# Reshaping a nanobody against an archaeal peptidase domain

The surface covered by this nanobody was a patch of short strands, loops and a small helical turn, where exposed tryptophans and histidines lay among acidic side chains. It belonged to a peptidase S24/S26A/S26B/S26C domain-containing protein from a Candidatus Pacearchaeota archaeon.

Target sequence: MKDLLIKISRLILEMFGEVVVDEYKPTVDIPSPRDIVPNENIAYNKAKKTITIKGIRGDIWLTTVSDTNSMDPVMDYGHTCILTSDFNHEDLVIGSVVVYWNGERDIIHRITDIGDDDEGRFYILKGDNNSQPDNYIVRDWHIHWLLLGVIY

Starting nanobody: QVQLVESGGGSVQPGGSLRLSCVVSGYTFGEFPMGWFRQVPGKGLEWVSGINLRFGNTYYADSVKGRFTISQDNAKNTVYLQMNSLKPEDTAMYYCAADRPRDRSGKGRSYWGKGTQVTVSS

A model of the two together, with the target as the first chain:
């Protein structure tokens, strides 16, 4: 009886174009990146099959992910990242994905903590698939790029 | 031996302009990202601007965006900070630096200049 009612409810919701998650308990809100590019600045030209993103000031960097596993499953080898160099520090929140200079190479990871110490604001970065945060105290001036999106 | 030497500081009225220079010696120019920092006596260091010398990308603290411009001249091993529309709150000692994140062991080389004073007063 209960299983049949659940199936009927799901079918009704799907008839209205809803994707039904089979979980009725609330989940904890997990931090995610801020919305940076307004939707009106993203356009699709059906005749040309092109997508245009407008209104980004500063440089855009399209690069492919060369590091494996550290940002699985969202980013992996061969995926294209859309990066911007023109962002305000208020756009950097827990959940933002950034490229920072670690002193030897550029690292693309997620901000998992933001704090203040005697020297000012700092960020803790972590690869999504890593067991531990990166072993660096990262400052505003170490962060060079902000992730806008990923293309598979 | 790496040296960073700032110059171009001075006194100016509000709304005025100054250009700071940072000459790099004893190291291959372009190997590290570089930046400008400032300090008011009795207060902590504040990051002002940065540049990735390899790609030419520039970065600014929110308080100076639209007023300050960082640039490079690779032939002279020099980084500049053009400061326009100066305000009294821009008064500080200005330092150029090649700063990298510290790890837990404190390893990592960071290079700092001795600073140049900027004073904005009527």
């Amino acid at each position: 009886m209960k299983d049949l009612l659940i199936k009927i409810s799901r079918l009704i919701l799907e008839m209205f174009g809803e994707v039904v998650v089979d979980e009725y308990k609330p989940t904890v809100d997990i931090p995610s990146p801020r919305d940076i590019v307004p939707n009106e600045n993203i356009a699709y030209n059906k005749a040309k099959k092109t997508i245009t993103i407008k209104g980004i000031r500063g440089d855009i960097w399209l690069t492919t992910v060369s590091d494996t596993n550290s940002m699985d499953p969202v980013m992996d080898y061969g995926h294209t990242c859309i990066l911007t160099s023109d962002f305000n520090h208020e756009d950097l929140v827990i959940g933002s994905v950034v490229v920072y200079w670690n002193g030897e190479r550029d690292i693309i990871h997620r901000i998992t903590d933001i704090g203040d110490d005697d020297e000012g604001r700092f960020y803790i970065l972590k690869g999504d698939n890593n067991s531990q945060p990166d072993n660096y105290i990262v400052r505003d001036w170490h962060i060079h790029w902000l992730l806008l999106g990923v293309i598979y | 031996q790496v040296q960073l030497v700032e110059s171009g500081g001075g006194s100016v009225q509000p709304g005025g302009s100054l250009r700071l220079s940072c000459v790099v010696s004893g190291y291959t120019f372009g190997e590290f990202p570089m930046g400008w920092f400032r300090q008011v006596p009795g207060k902590g260091l504040e990051w002002v601007s940065g540049i990735n010398l390899r790609f030419g990308n520039t970065y600014y603290a929110d308080s100076v965006k639209g007023r300050f411009t960082i640039s490079q001249d690779n032939a002279k091993n020099t980084v500049y900070l053009q400061m326009n529309s100066l305000k009294p709150e821009d008064t500080a000692m200005y330092y150029c630096a090649a700063d990298r994140p510290r790890d837990r062991s404190g390893k990592g080389r960071s290079y700092w200049g001795k600073g140049t004073q900027v004073t904005v007063s009527s």

All structures and binding outcomes here were computed, and none was measured. Residues are numbered sequentially along each chain, without an antibody numbering scheme. Every replacement was made in the nanobody, and each variant was built on and compared with the working design, the best one up to that point.

## N57R + R100P

In our computational screen, N57R + R100P was predicted to weaken binding. In CDR2, N57 had hydrogen-bonded to target D59 and rested on target W145, whereas arginine reached the backbone of target S85 and F87. In CDR3, proline lay against target W101 but lost R100's hydrogen bond to target G103. Neither replacement could be blamed individually.

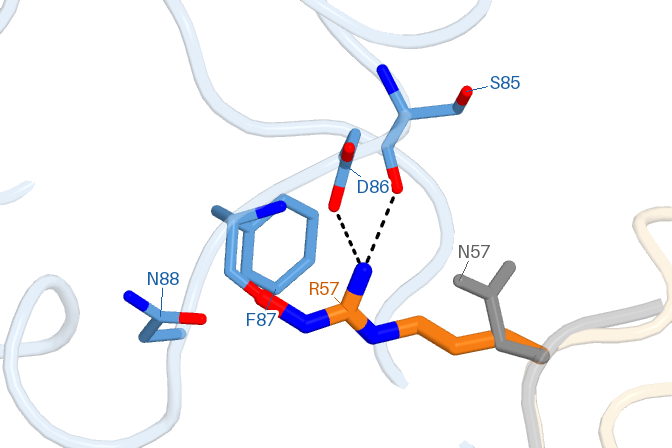
N57R near target S85, F87 and N88, with the old binder laid onto the new pose (old side chain gray, new one orange, target residues blue). In every panel, a dashed line is a polar contact in that particular model; the text goes by what most predictions agree on, which may be fewer bonds.

## R102W

With R102W introduced, the predicted verdict for binding was severe impairment. This CDR3 arginine had formed a salt bridge with target E119 and a backbone hydrogen bond with target I137, despite the positive target R139 nearby. Tryptophan gave no reliable pose, perhaps because it could not pair with the glutamate.

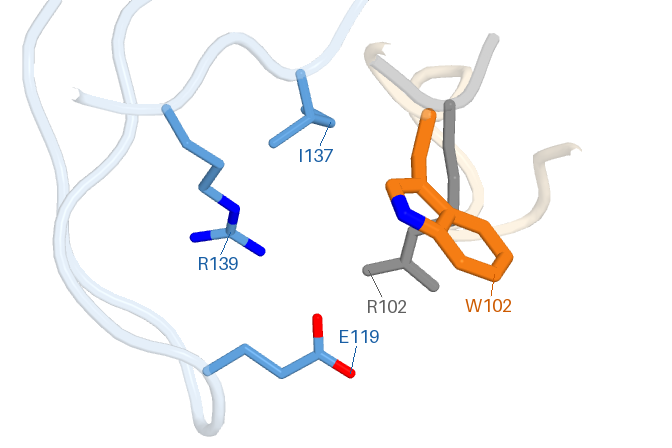
R102W with target E119, I137 and R139.

## P101A

Benchmarked against the working design, P101A ranked far lower for predicted binding. The CDR3 proline had nestled among target W101, N102, Y136 and H142, and with alanine the complex could not be modelled confidently. The ring probably both filled this niche and stiffened the loop.

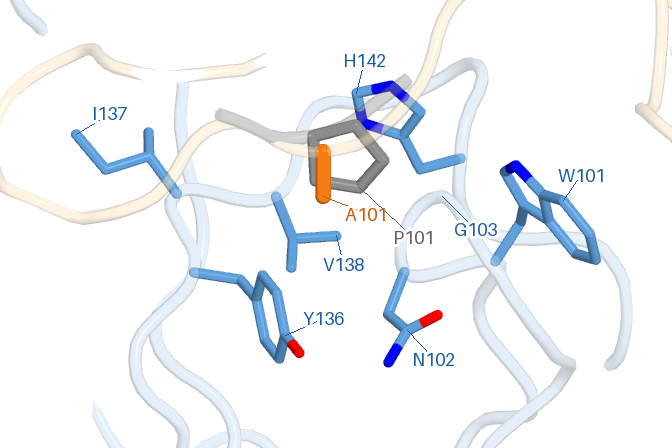
P101A among target W101, N102, Y136 and H142.

## F55G + D99Q

The computed effect of F55G + D99Q on binding was negative. F55 in CDR2 had only grazed target D106, while D99 in CDR3 had hydrogen-bonded to target W141 and H142. The variant had no dependable pose, and either the added flexibility of glycine or the loss of aspartate could have been responsible.

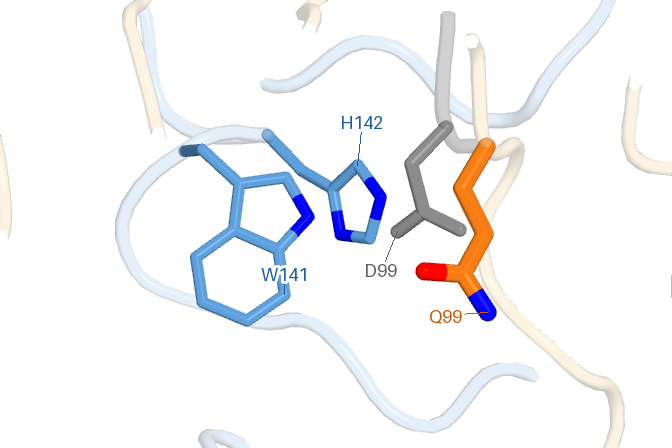
D99Q beside target W141 and H142.

## D99E + R102Q

The modelled effect of D99E + R102Q on binding was strongly detrimental, and no convincing pose emerged. Glutamate kept the charge at binder position 99 but lengthened a side chain that had bonded to target W141 and H142. Glutamine removed the charge facing target E119. The result fitted a need for arginine at 102, without isolating it.

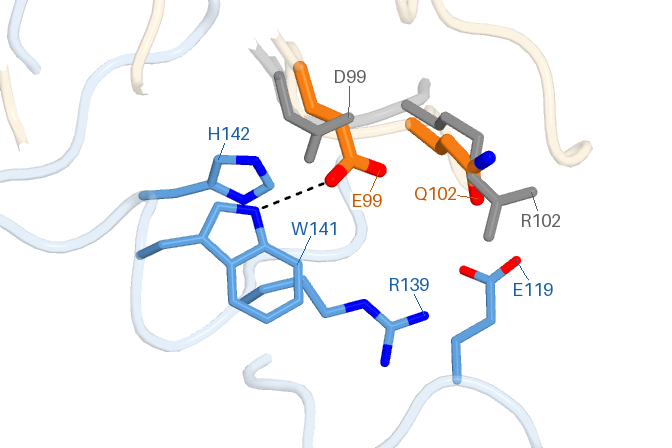
D99E + R102Q with target E119, R139, W141 and H142.

## F32R + N57L

Our screen predicted that F32R + N57L would strengthen binding. In CDR1, F32 had only brushed target W101 and G103, whereas arginine settled against that tryptophan, a partner well suited to its flat, charged tip. Leucine at 57 gave up the hydrogen bond to target D59 and lay against target S85 and W145. Binder R100 also moved its hydrogen bond from target G103 to N102. The pair shared the credit, and both entered the working design.

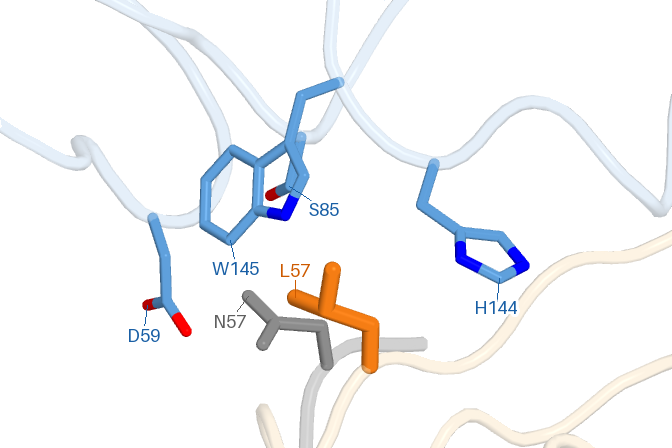
N57L with target D59, S85, H144 and W145.

## R54L

Once R54L was introduced, the computed verdict was greatly impaired binding. The CDR2 arginine had made a salt bridge with target D106, and leucine found no lasting partner. A purely hydrophobic side chain may have been a poor neighbor for that acid.

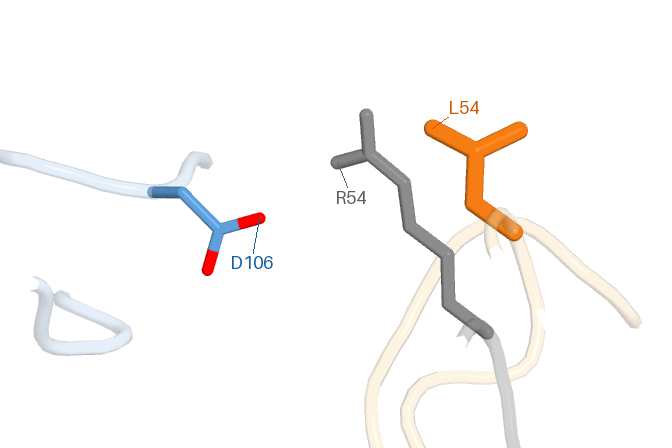
R54L near target D106.

## R54H

Set against the working design, R54H ranked about equally for predicted binding. Histidine made only glancing contact with target D106, so the salt bridge itself appeared dispensable. Taken with the leucine result, this suggested that polarity mattered more than charge here. Arginine stayed.

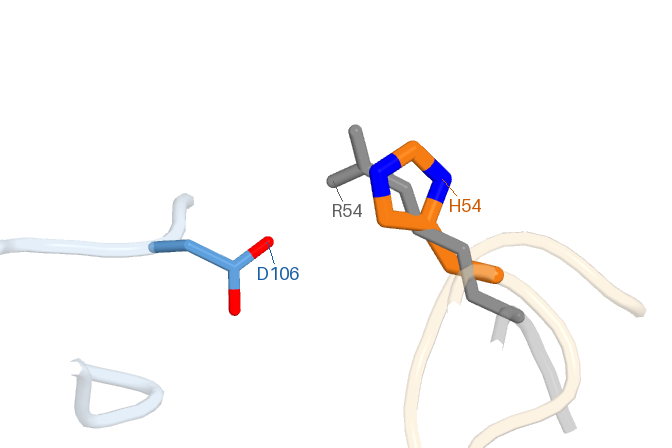
R54H near target D106.

## R100L

R100L had a negative effect on modelled binding. Leucine still touched target G103 but could not reproduce arginine's hydrogen bond to the backbone of target N102. Next door, binder P101 lost contact with target W101, N102 and V138, hinting that the arginine helped seat the loop.

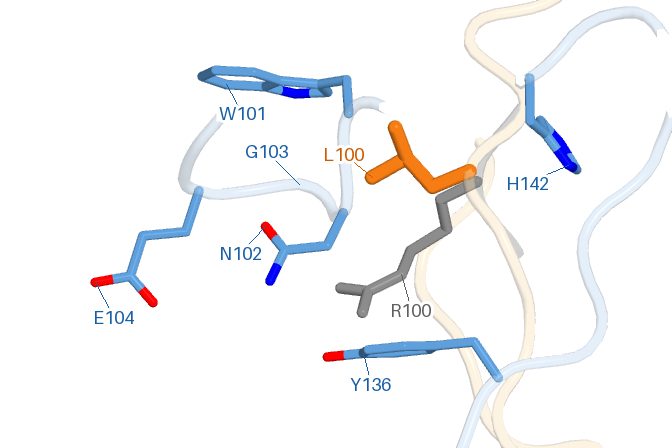
R100L with target W101, N102, G103 and E104.

## N52L

The predicted effect of N52L on binding was favorable. This CDR2 asparagine had hydrogen-bonded to target H144, whereas leucine rested against both H144 and W145. Covering those rings with a nonpolar side chain was plausibly worth more than the hydrogen bond. Binder R32 also gained a bond to the backbone of target G103, while binder R54 lost its salt bridge. N52L was carried forward.

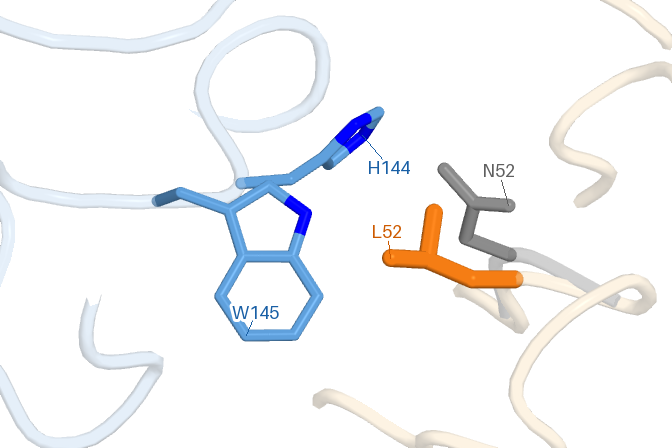
N52L beside target H144 and W145.

## L57F

In the screen, L57F was predicted to weaken binding sharply. Phenylalanine touched target D59 and W145, just as leucine did in the working design, so those contacts did not explain the drop. Binder F55 lost its contact with target W145, however, suggesting that the larger ring crowded its neighbor.

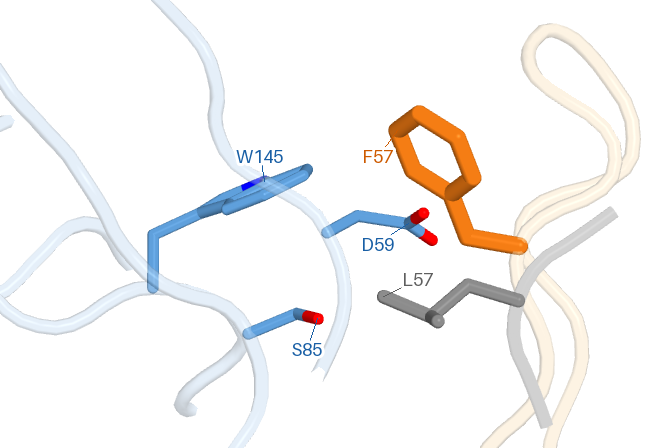
L57F with target D59, S85 and W145.

## Y59R

With Y59R in place, the predicted verdict for binding was little change. The CDR2 tyrosine had leaned on target H144 and hydrogen-bonded to its backbone. Arginine instead touched target F87 and bonded to the backbone of target I143. The exchange appeared roughly even and was not adopted on its own.

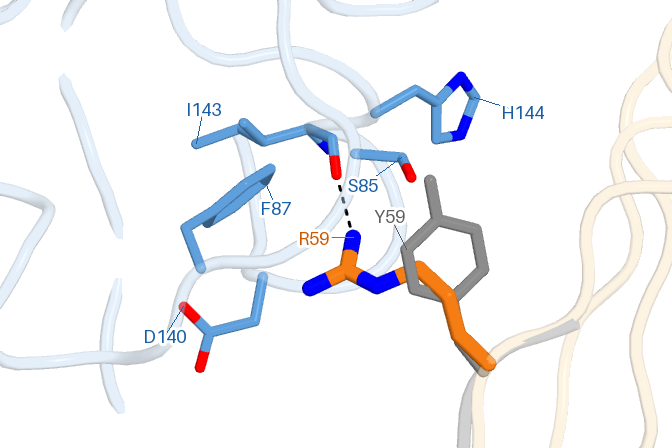
Y59R with target F87, I143 and H144.

## L53P

Compared with the working design, L53P ranked about level for computed binding. Neither residue at this CDR2 position kept steady contact with the target. Nearby, binder R54 regained its salt bridge with target D106 while binder L52 slipped off target W145, changes that may have offset each other. The working design stayed as it was.

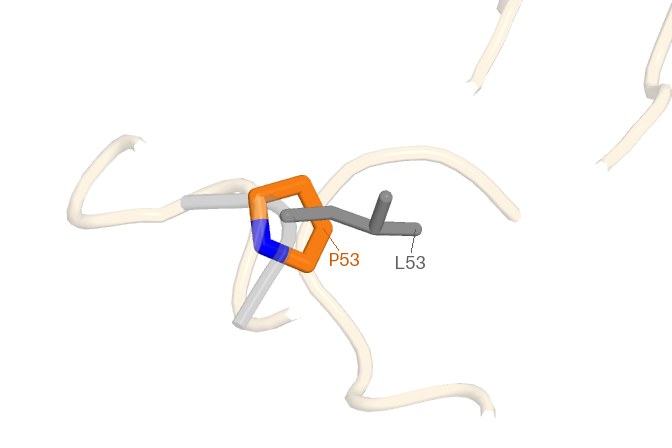
L53P, with no target residue close enough to be drawn.

## M34L

The modelled effect of M34L on binding was essentially neutral. Neither methionine nor leucine at this CDR1 position engaged the target consistently, which fitted a quiet swap between similar hydrophobic residues. Methionine was retained.

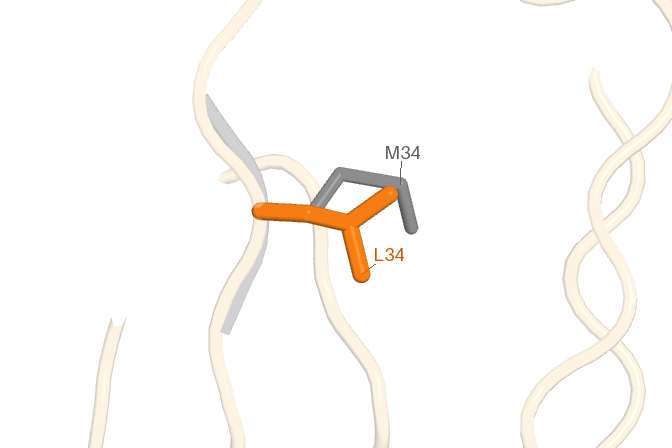
M34L, with no target residue near enough to appear.

## L52S + L57Q

L52S + L57Q was detrimental to predicted binding. Serine lost leucine's contacts with target H144 and W145. Glutamine stayed against target D59 and W145 and added a hydrogen bond to the aspartate, while binder R32 lost its bond to target G103. The pair's result was consistent with a preference for nonpolar cover here, though neither replacement was isolated.

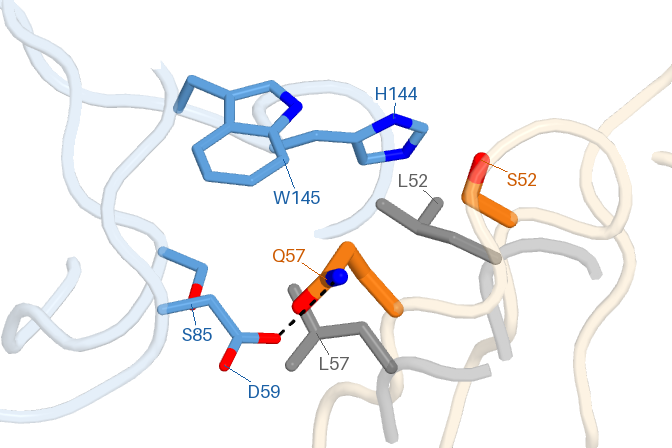
L52S + L57Q with target D59, S85, H144 and W145.

## L53P + Y59R

Our screen predicted that L53P + Y59R would strengthen binding. Proline still made no steady target contact, and arginine again traded tyrosine's hold on target H144 for a bond to the backbone of target I143. Binder R54 and F55 both engaged target D106, although binder L52 left target W145. Each replacement had been about neutral alone, so the gain seemed to need both, perhaps through proline reshaping CDR2. Both were kept.

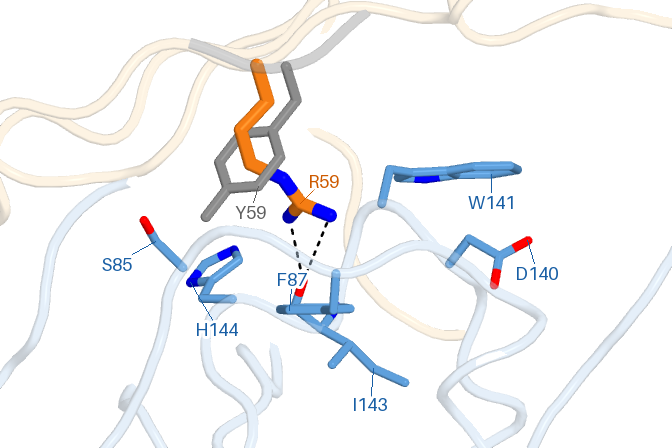
Y59R with target F87, D140, I143 and H144.

## F55Q + L57Y

When F55Q + L57Y was introduced, the computed verdict for binding was impairment. Binder F55 had spanned target W61, D106 and W145, but glutamine reached only W61. Tyrosine at 57 kept target D59 and W145 and lost S85. Reduced cover at 55, extra bulk at 57, or both could have accounted for the decline.

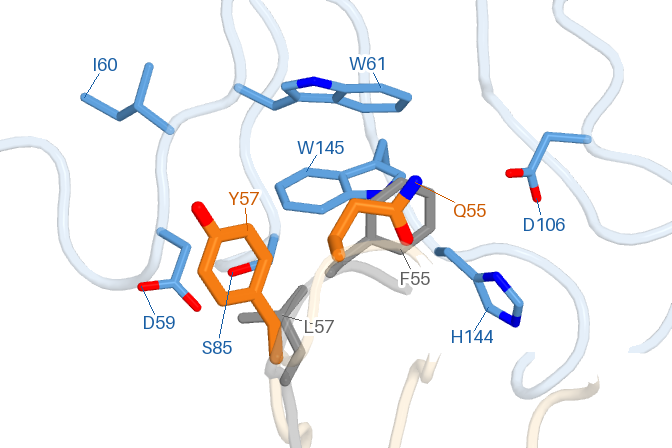
F55Q + L57Y with target D59, W61, S85, D106 and W145.

## The final design

The best design overall carried F32R + N52L + L53P + N57L + Y59R. It was predicted to bind far better than the starting nanobody, with a confidently modelled interface.

Final nanobody: QVQLVESGGGSVQPGGSLRLSCVVSGYTFGERPMGWFRQVPGKGLEWVSGILPRFGLTRYADSVKGRFTISQDNAKNTVYLQMNSLKPEDTAMYYCAADRPRDRSGKGRSYWGKGTQVTVSS

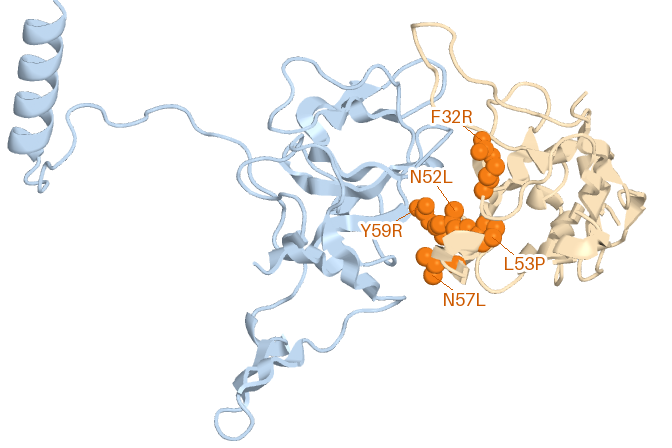
The whole final complex, with the target pale blue, the binder pale orange and side chains that differ from the start as orange spheres.

## What this target wants from a binder

The predictions favored leaving the CDR3 core intact: P101 in the niche around target W101 and Y136, R102 opposite target E119, and R100 bonding to the target backbone. Binder D99 held target W141 and H142, though it was never replaced alone. Framework residues F37 and W47, both untested, also covered target W141.

In CDR2, they favored nonpolar cover over target W61, H144 and W145, supplied by leucines at 52 and 57 and phenylalanine at 55. Binder position 54 suited a polar partner for target D106, either arginine or histidine. Binder P53 and R59 helped only together, and R32 on target W101 arrived as part of a favorable pair.

The changes to avoid, by the same predictions, were shrinking binder P101, replacing the arginine at 54, 100 or 102 with a hydrophobic residue, and putting an aromatic ring at 57.